Nanobody substitutions against peptide methionine sulfoxide reductase

The surface that this nanobody covers is a patch of loops, strands and helix on its target, peptide methionine sulfoxide reductase from Flavobacteriaceae.

Target sequence: MMLPYLNSIPEGFCKGFYNKTPYRITKQIFNKGKSGKIFAEASDGSDFISLNYYITKRGFLLKPCEMASEKVVHFLRNITLCNETLSRENHLQK

Starting nanobody: QVQLVESGGGLVQPGRSLRLSCAASGYISGTYTTAWYRQAPGKQRELVASILRDGYIIYADSVKGRFTISRDNGKNTVYLQMNSLKPEDTAVYYCNVGGLRYWGQGTQVTVSS

In silico complex, binder last:
Amino acid sequence: MMLPYLNSIPEGFCKGFYNKTPYRITKQIFNKGKSGKIFAEASDGSDFISLNYYITKRGFLLKPCEMASEKVVHFLRNITLCNETLSRENHLQK
Amino acid sequence: QVQLVESGGGLVQPGRSLRLSCAASGYISGTYTTAWYRQAPGKQRELVASILRDGYIIYADSVKGRFTISRDNGKNTVYLQMNSLKPEDTAVYYCNVGGLRYWGQGTQVTVSS
């Protein structure tokens, strides 16, 4: 089930590692959490990931943007997100 | 900055083969995701095949077993070997590098009896 992997990505901006490369990741949430968009860009320009997703009563729908579902599933299952501690320290410093 | 030029398209009979090439002006190491897309008139552009930066290869279901994507990092070139061509494969084929970032101008493939 892909929903836990999607939920592990925070709304807004975060960073992570995938395929030994840093990625910049943005998650937008719509329709009170029933849909969203994830965009992720490799820091060296070598690749990016784009997908929409929908949570319906009939189930979860993953809609990659012009790329294979296999690619986006592999990304979601294997991304290692940066530590929330860095984000928390930024808030405290403000 | 990467500029891409496709070649190898043409008119062929069903069941025949074509080999597409994509020459890059900049270095496209094994770290760049590469892909071939195609677009038939009046249709949305669709993925045909992709090589991810670690060598993982993805094919559209419609071409599995018939098409093979490859690259020669020494020649800065990406290839698409298209076997057992069908009329449904008729499209402009585009080379793509960087996960939708850089695109060639396309090469026409027409499969017609």

Numbering is sequential along each chain and follows no antibody scheme. All structures and binding effects here are computed, not measured. Each step alters the running best, initially the starting nanobody, which has no reliable modelled pose.

Step 1. What does T31D+G99P do?

Prediction: The pair is disfavored by the calculation. It adds a negative charge to CDR1 and a rigid proline to CDR3. Neither design docks reliably, so contacts cannot explain the difference, and the start is kept.

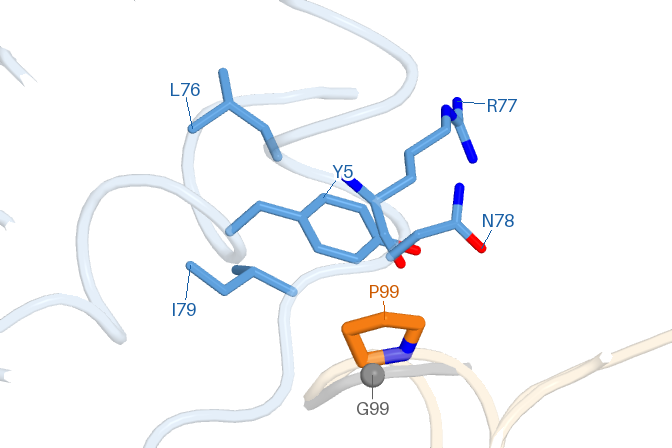
G99P overlaid near target Leu76, Arg77 and Asn78, with the old residue gray, the new one orange and the target blue. Here and below, any dashes link polar atoms that lie close in one sampled model; the text goes by what most predictions agree on, which may be fewer bonds.

Step 2. How does Y32Q+G98A fare?

Prediction: The calculation disfavors it. CDR1 trades an aromatic ring for an amide, and CDR3 gains a methyl group. Again there is no dependable pose to interpret, and the start remains the running best.

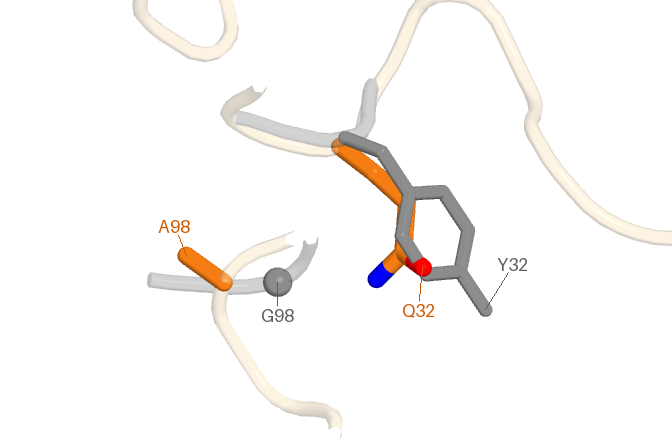
Y32Q+G98A overlaid, with no target residue close enough to draw.

Step 3. What follows from Y32F+R53K?

Prediction: This pair is favored and becomes the running best. A credible pose appears, with binder Phe32 in CDR1 resting on target Gly45 and Ser46. In CDR2, Lys53 lies against target Asn19 and Asp47 and hydrogen-bonds to Thr21 and Ser46. The small loop residues plausibly leave room for a ring, and lysine suits the acidic neighborhood, but neither substitution can be credited alone.

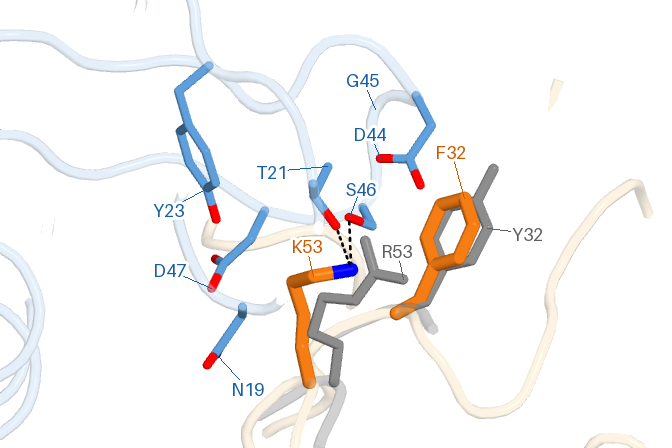
Y32F+R53K with target Asn19, Thr21, Gly45, Ser46 and Asp47.

Step 4. What is the effect of T31V+Y56L?

Prediction: It is strongly disfavored. In the running best, Thr31 in CDR1 only grazes target Asp44 and Ser46, while Tyr56 in CDR2 hydrogen-bonds to Glu70 on the target helix. The variant cannot be placed reliably. Leucine has no hydroxyl to offer the carboxylate, a likely cost, although valine may contribute.

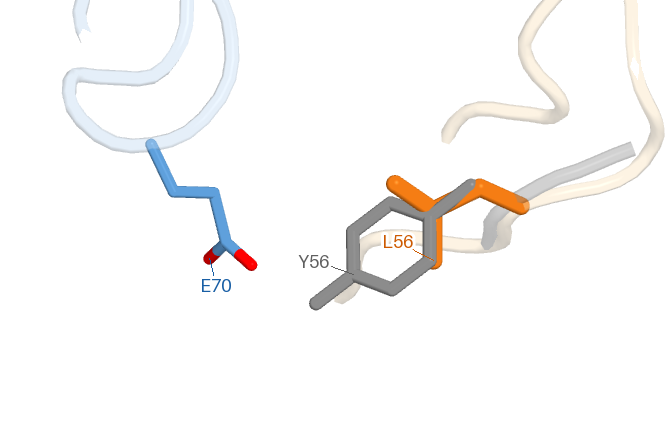
Y56L overlaid beside target Glu70.

Step 5. How does F32R+D54S compare?

Prediction: The calculation heavily disfavors it. Binder Phe32 packs against target Gly45 and Ser46, and binder Asp54 against target Asn19. With a flexible cation replacing the ring and a small hydroxyl group replacing the acid, no convincing pose remains to show which matters.

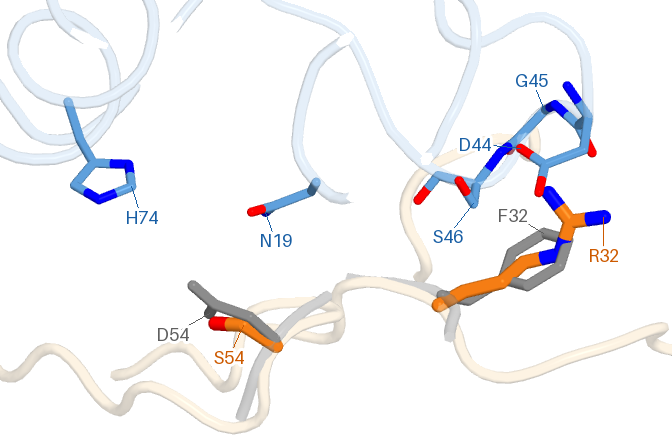
F32R+D54S overlaid near target Asn19, Gly45 and Ser46.

Step 6. What happens with K53N+G98A?

Prediction: Strongly favored, this pair is carried forward. Binder Asn53 hydrogen-bonds to target Tyr23 and Ser46, where lysine bonded to Thr21 and Ser46. Binder Ala98, like the glycine before it, only brushes target residues 45 to 48. Elsewhere, binder Asp54 gains packing on target Tyr18 and hydrogen bonds to Tyr18 and His74, while binder Ile58 loses its packing on target Ala68. The shorter amide may let CDR2 settle closer, though alanine could also help by stiffening CDR3.

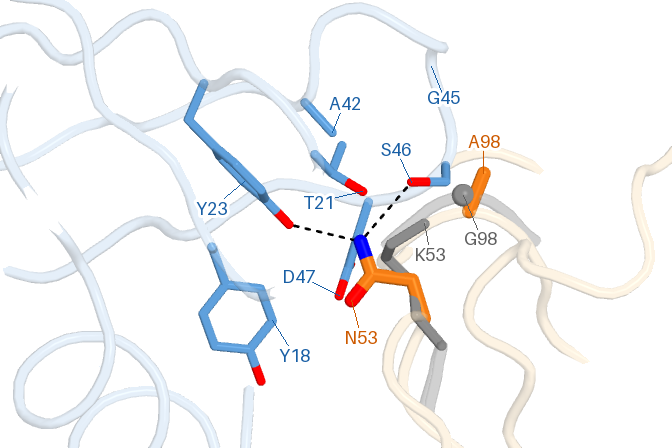
K53N+G98A with target Tyr18, Thr21, Tyr23 and Ser46.

Step 7. What does F32R+N53T+L100G do?

Prediction: It is disfavored by a wide margin. Binder Arg32 keeps the packing on target Ser46 but not on Gly45. Binder Thr53 loses both of asparagine's hydrogen bonds and hardly reaches target Asn19, and binder Asp54 stops packing on target Tyr18. In CDR3, Leu100 lies against target Phe48 and Glu66, whereas glycine merely skims Phe48. Contacts thin out in all three loops, so the cost may be shared.

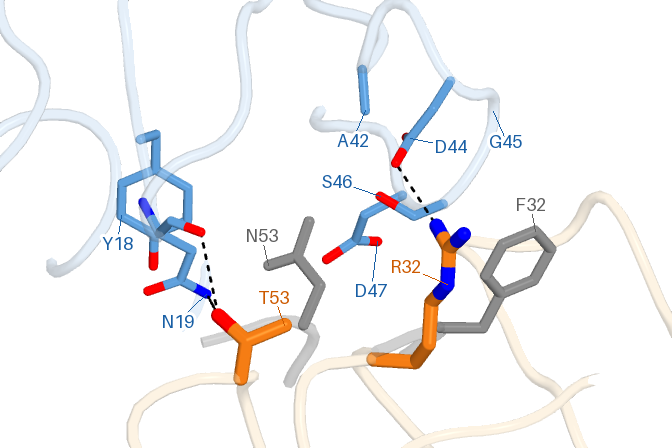
F32R+N53T with target Tyr18, Asn19, Gly45 and Ser46.

Step 8. How does D54P+L100I+R101Y fare?

Prediction: The calculation strongly disfavors it, and the pose becomes uncertain. Proline cannot reproduce the hydrogen bonds from binder Asp54 to target Tyr18 and His74, nor tyrosine the salt bridge from Arg101 in CDR3 to target Glu41. Isoleucine also reshapes the side chain facing target Phe48 and Glu66. Any of these could be responsible.

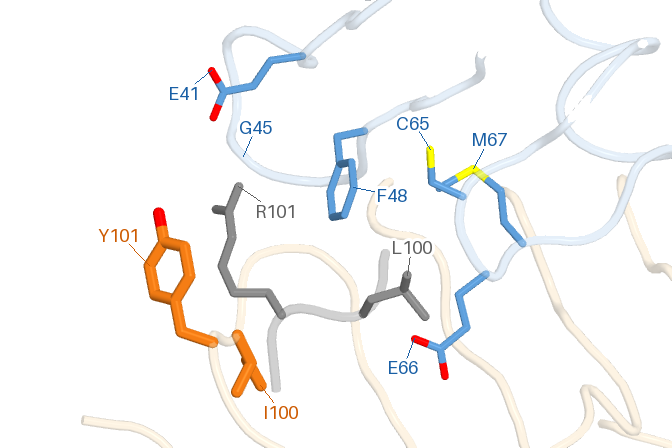
L100I+R101Y overlaid near target Glu41, Phe48 and Glu66.

Step 9. What comes of A98L+G99H?

Prediction: This pair is sharply disfavored. Binder Ala98 and Gly99 lightly touch the target around Ser46, Asp47 and Phe48, and enlarging both leaves no trustworthy pose. Light contact need not mean spare room, and the larger side chains may crowd the target loop or distort CDR3.

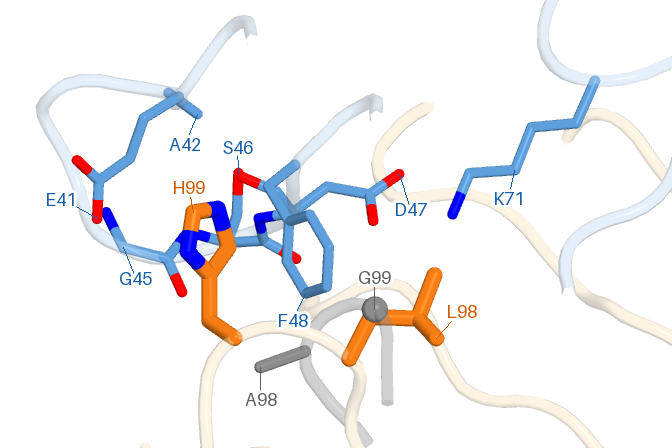
A98L+G99H overlaid near target Ser46, Asp47, Phe48 and Lys71.

Step 10. What is the effect of F32R+D54S+G55D?

Prediction: The calculation favors it, making it the running best. Binder Arg32 packs on target Ser46 and replaces the ring's packing on Gly45 with a hydrogen bond to that residue's backbone. Binder Ser54 keeps the hydrogen bond to target Tyr18 and the packing on Tyr18 and Asn19, but drops the bond to His74. A salt bridge from binder Arg45 to target Glu66 also goes.

F32R+D54S is heavily disfavored in step 5, so context matters: the binder now also carries Asn53, Asp55 and Ala98. Asp55 has no lasting target contact, and the contacts alone do not explain the reversal.

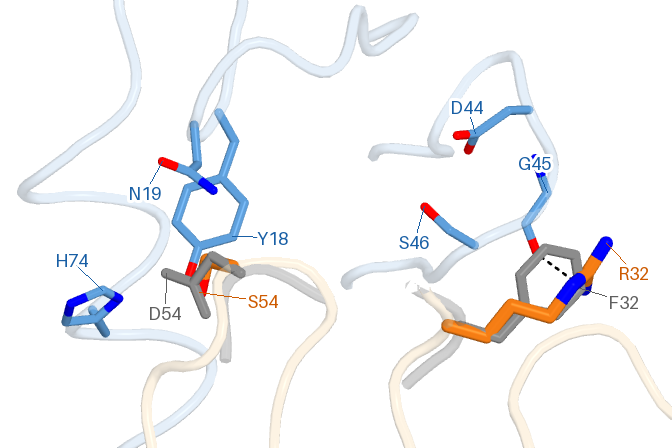
F32R+D54S with target Tyr18, Asn19, Gly45, Ser46 and His74.

Step 11. How does T33L+L52Y+I57T compare?

Prediction: It is strongly disfavored, with no reliable pose. Thr33 in CDR1 pairs its backbone with that of target Ser46, and both packs on and hydrogen-bonds to Asp47. In CDR2, Leu52 rests on target Lys71, while Ile57 just grazes target Glu70. Losing threonine's hydroxyl and adding bulk at binder position 52 are both plausible causes.

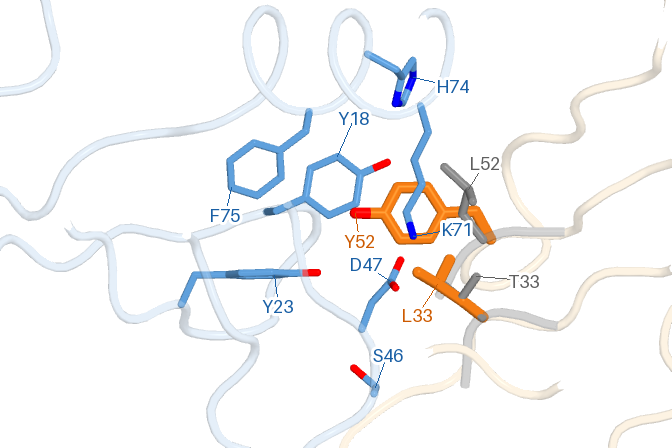
T33L+L52Y overlaid near target Ser46, Asp47 and Lys71.

Step 12. What happens with N53I+S54D+I57L?

Prediction: The calculation disfavors it by a large margin. Binder Ile53 still packs on target Tyr18 but lacks asparagine's hydrogen bonds to Tyr23 and Ser46. Binder Asp54 regains the bond to target His74 while losing packing on Tyr18, and binder position 57 stays marginal to target Glu70. Since Asp54 belongs to an earlier running best, the missing amide is the leading suspect, though it is not tested alone.

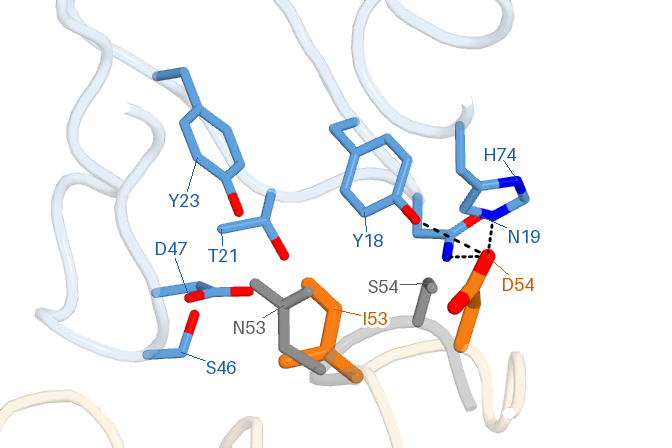
N53I+S54D with target Tyr18, Tyr23, Ser46 and His74.

Step 13. What does T33V+L52G do?

Prediction: The pair is heavily disfavored and has no settled pose. Valine matches the shape of binder Thr33 but has no hydroxyl for target Asp47. Glycine removes the side chain that leans on target Lys71. Either loss could account for the result.

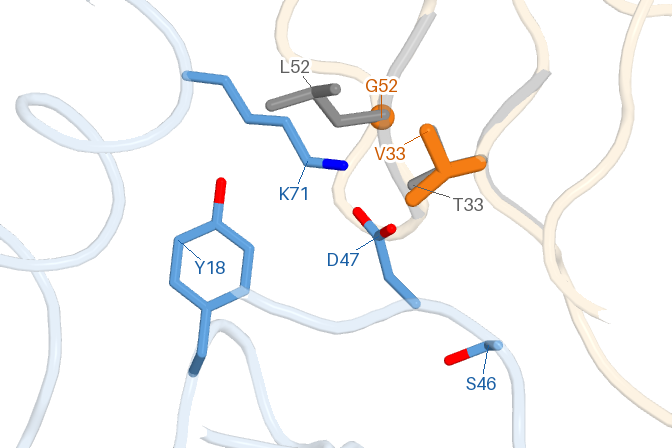
T33V+L52G overlaid near target Ser46, Asp47 and Lys71.

Step 14. How does L52I+I57G fare?

Prediction: It is strongly disfavored, and docking becomes unreliable. Isoleucine branches nearer the backbone than binder Leu52 and may fit target Lys71 less well. Binder Ile57 scarcely meets target Glu70, but glycine there could loosen CDR2.

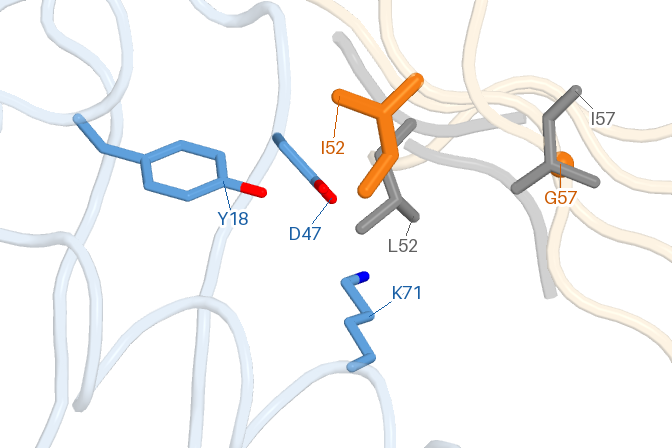
L52I+I57G overlaid near target Tyr18, Asp47 and Lys71.

Step 15. What follows from R32S+L52M+S54M?

Prediction: The calculation sharply disfavors it and finds no dependable pose. Serine is probably too short to copy the bond from binder Arg32 to target Gly45. The methionines replace the branched side chain on target Lys71 and the small polar one beside target Tyr18 and Asn19, so several contacts are at stake together.

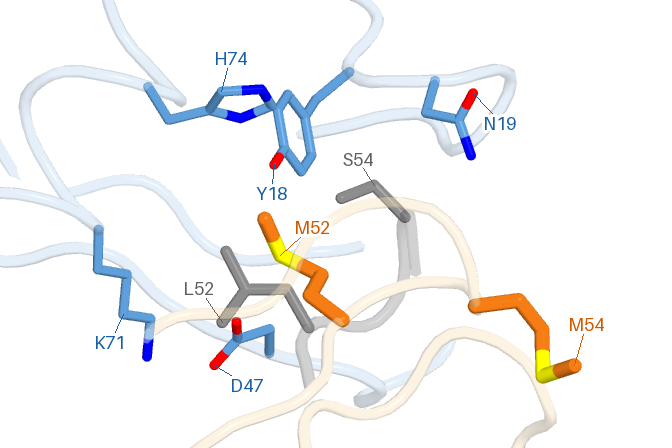
L52M+S54M overlaid near target Tyr18, Asn19 and Lys71.

Step 16. What comes of R32K+S54D+G99W?

Prediction: Strongly disfavored, this variant also lacks a clear pose. Lysine keeps the charge of binder Arg32 but may miss its bond to target Gly45, while aspartate has already been accommodated beside target Tyr18. Binder Gly99 only brushes target Gly45, and tryptophan there may be too bulky, consistent with step 9.

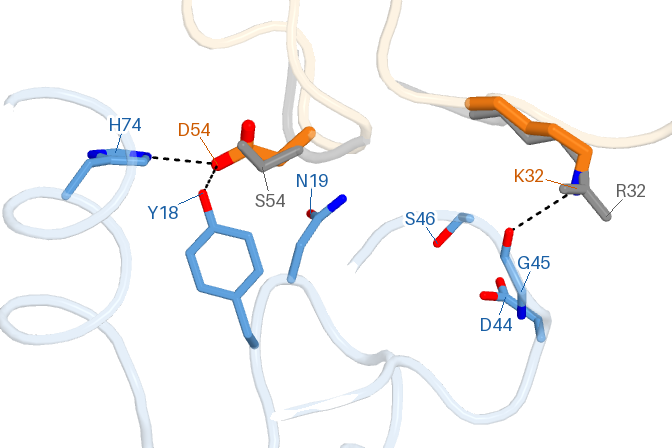
R32K+S54D with target Tyr18, Asn19, Gly45 and Ser46.

Step 17. What is the effect of L52N+S54A?

Prediction: The calculation disfavors it heavily, leaving its placement uncertain. Asparagine puts a polar group where binder Leu52 packs on target Lys71, and alanine removes the hydroxyl of binder Ser54, a hydrogen-bond partner of target Tyr18. Both changes may count.

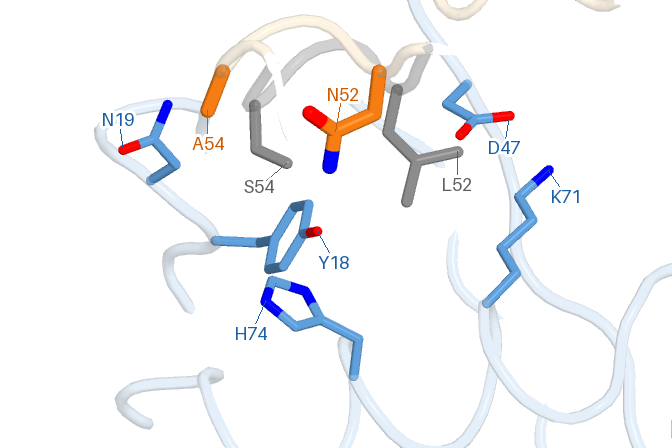
L52N+S54A overlaid near target Tyr18, Asn19 and Lys71.

The best design overall comes from step 10. It carries Y32R+R53N+D54S+G55D+G98A relative to the start, is strongly favored over it, and has a confidently predicted interface.

Final nanobody: QVQLVESGGGLVQPGRSLRLSCAASGYISGTRTTAWYRQAPGKQRELVASILNSDYIIYADSVKGRFTISRDNGKNTVYLQMNSLKPEDTAVYYCNVAGLRYWGQGTQVTVSS

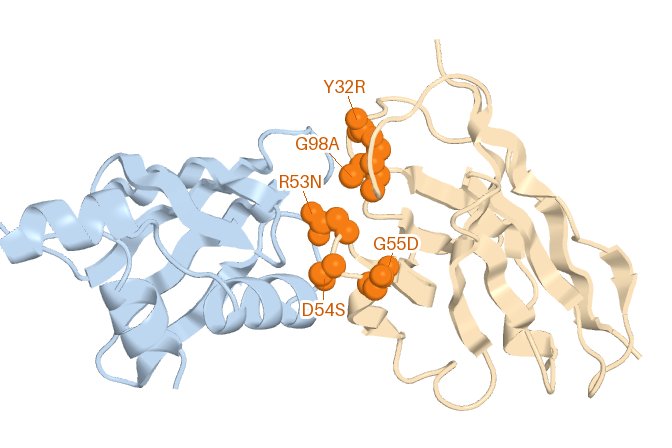
The final complex, with the target pale blue, the binder pale orange and side chains that differ from the start as orange spheres.

The predictions favor a binder that meets the target's Gly45 to Asp47 loop with hydrogen bonds, here from binder Arg32, Thr33 and Asn53. Binder position 32 takes phenylalanine or arginine, depending on context. At the target's Tyr18 and Tyr23, they favor compact polar side chains: asparagine at binder position 53, and serine or aspartate at 54. Along the target helix, binder Leu52 and Ile58 supply hydrophobic packing against target Lys71, and binder Tyr56 offers a hydrogen bond to target Glu70 and packing on Glu70 and His74.

The predictions argue against bulk at binder positions 98 and 99, nonpolar replacements at 33, 53, 54 and 56, and exchanging Leu52, even for similar residues. Each of these cautions is inferred from substitutions made in combination.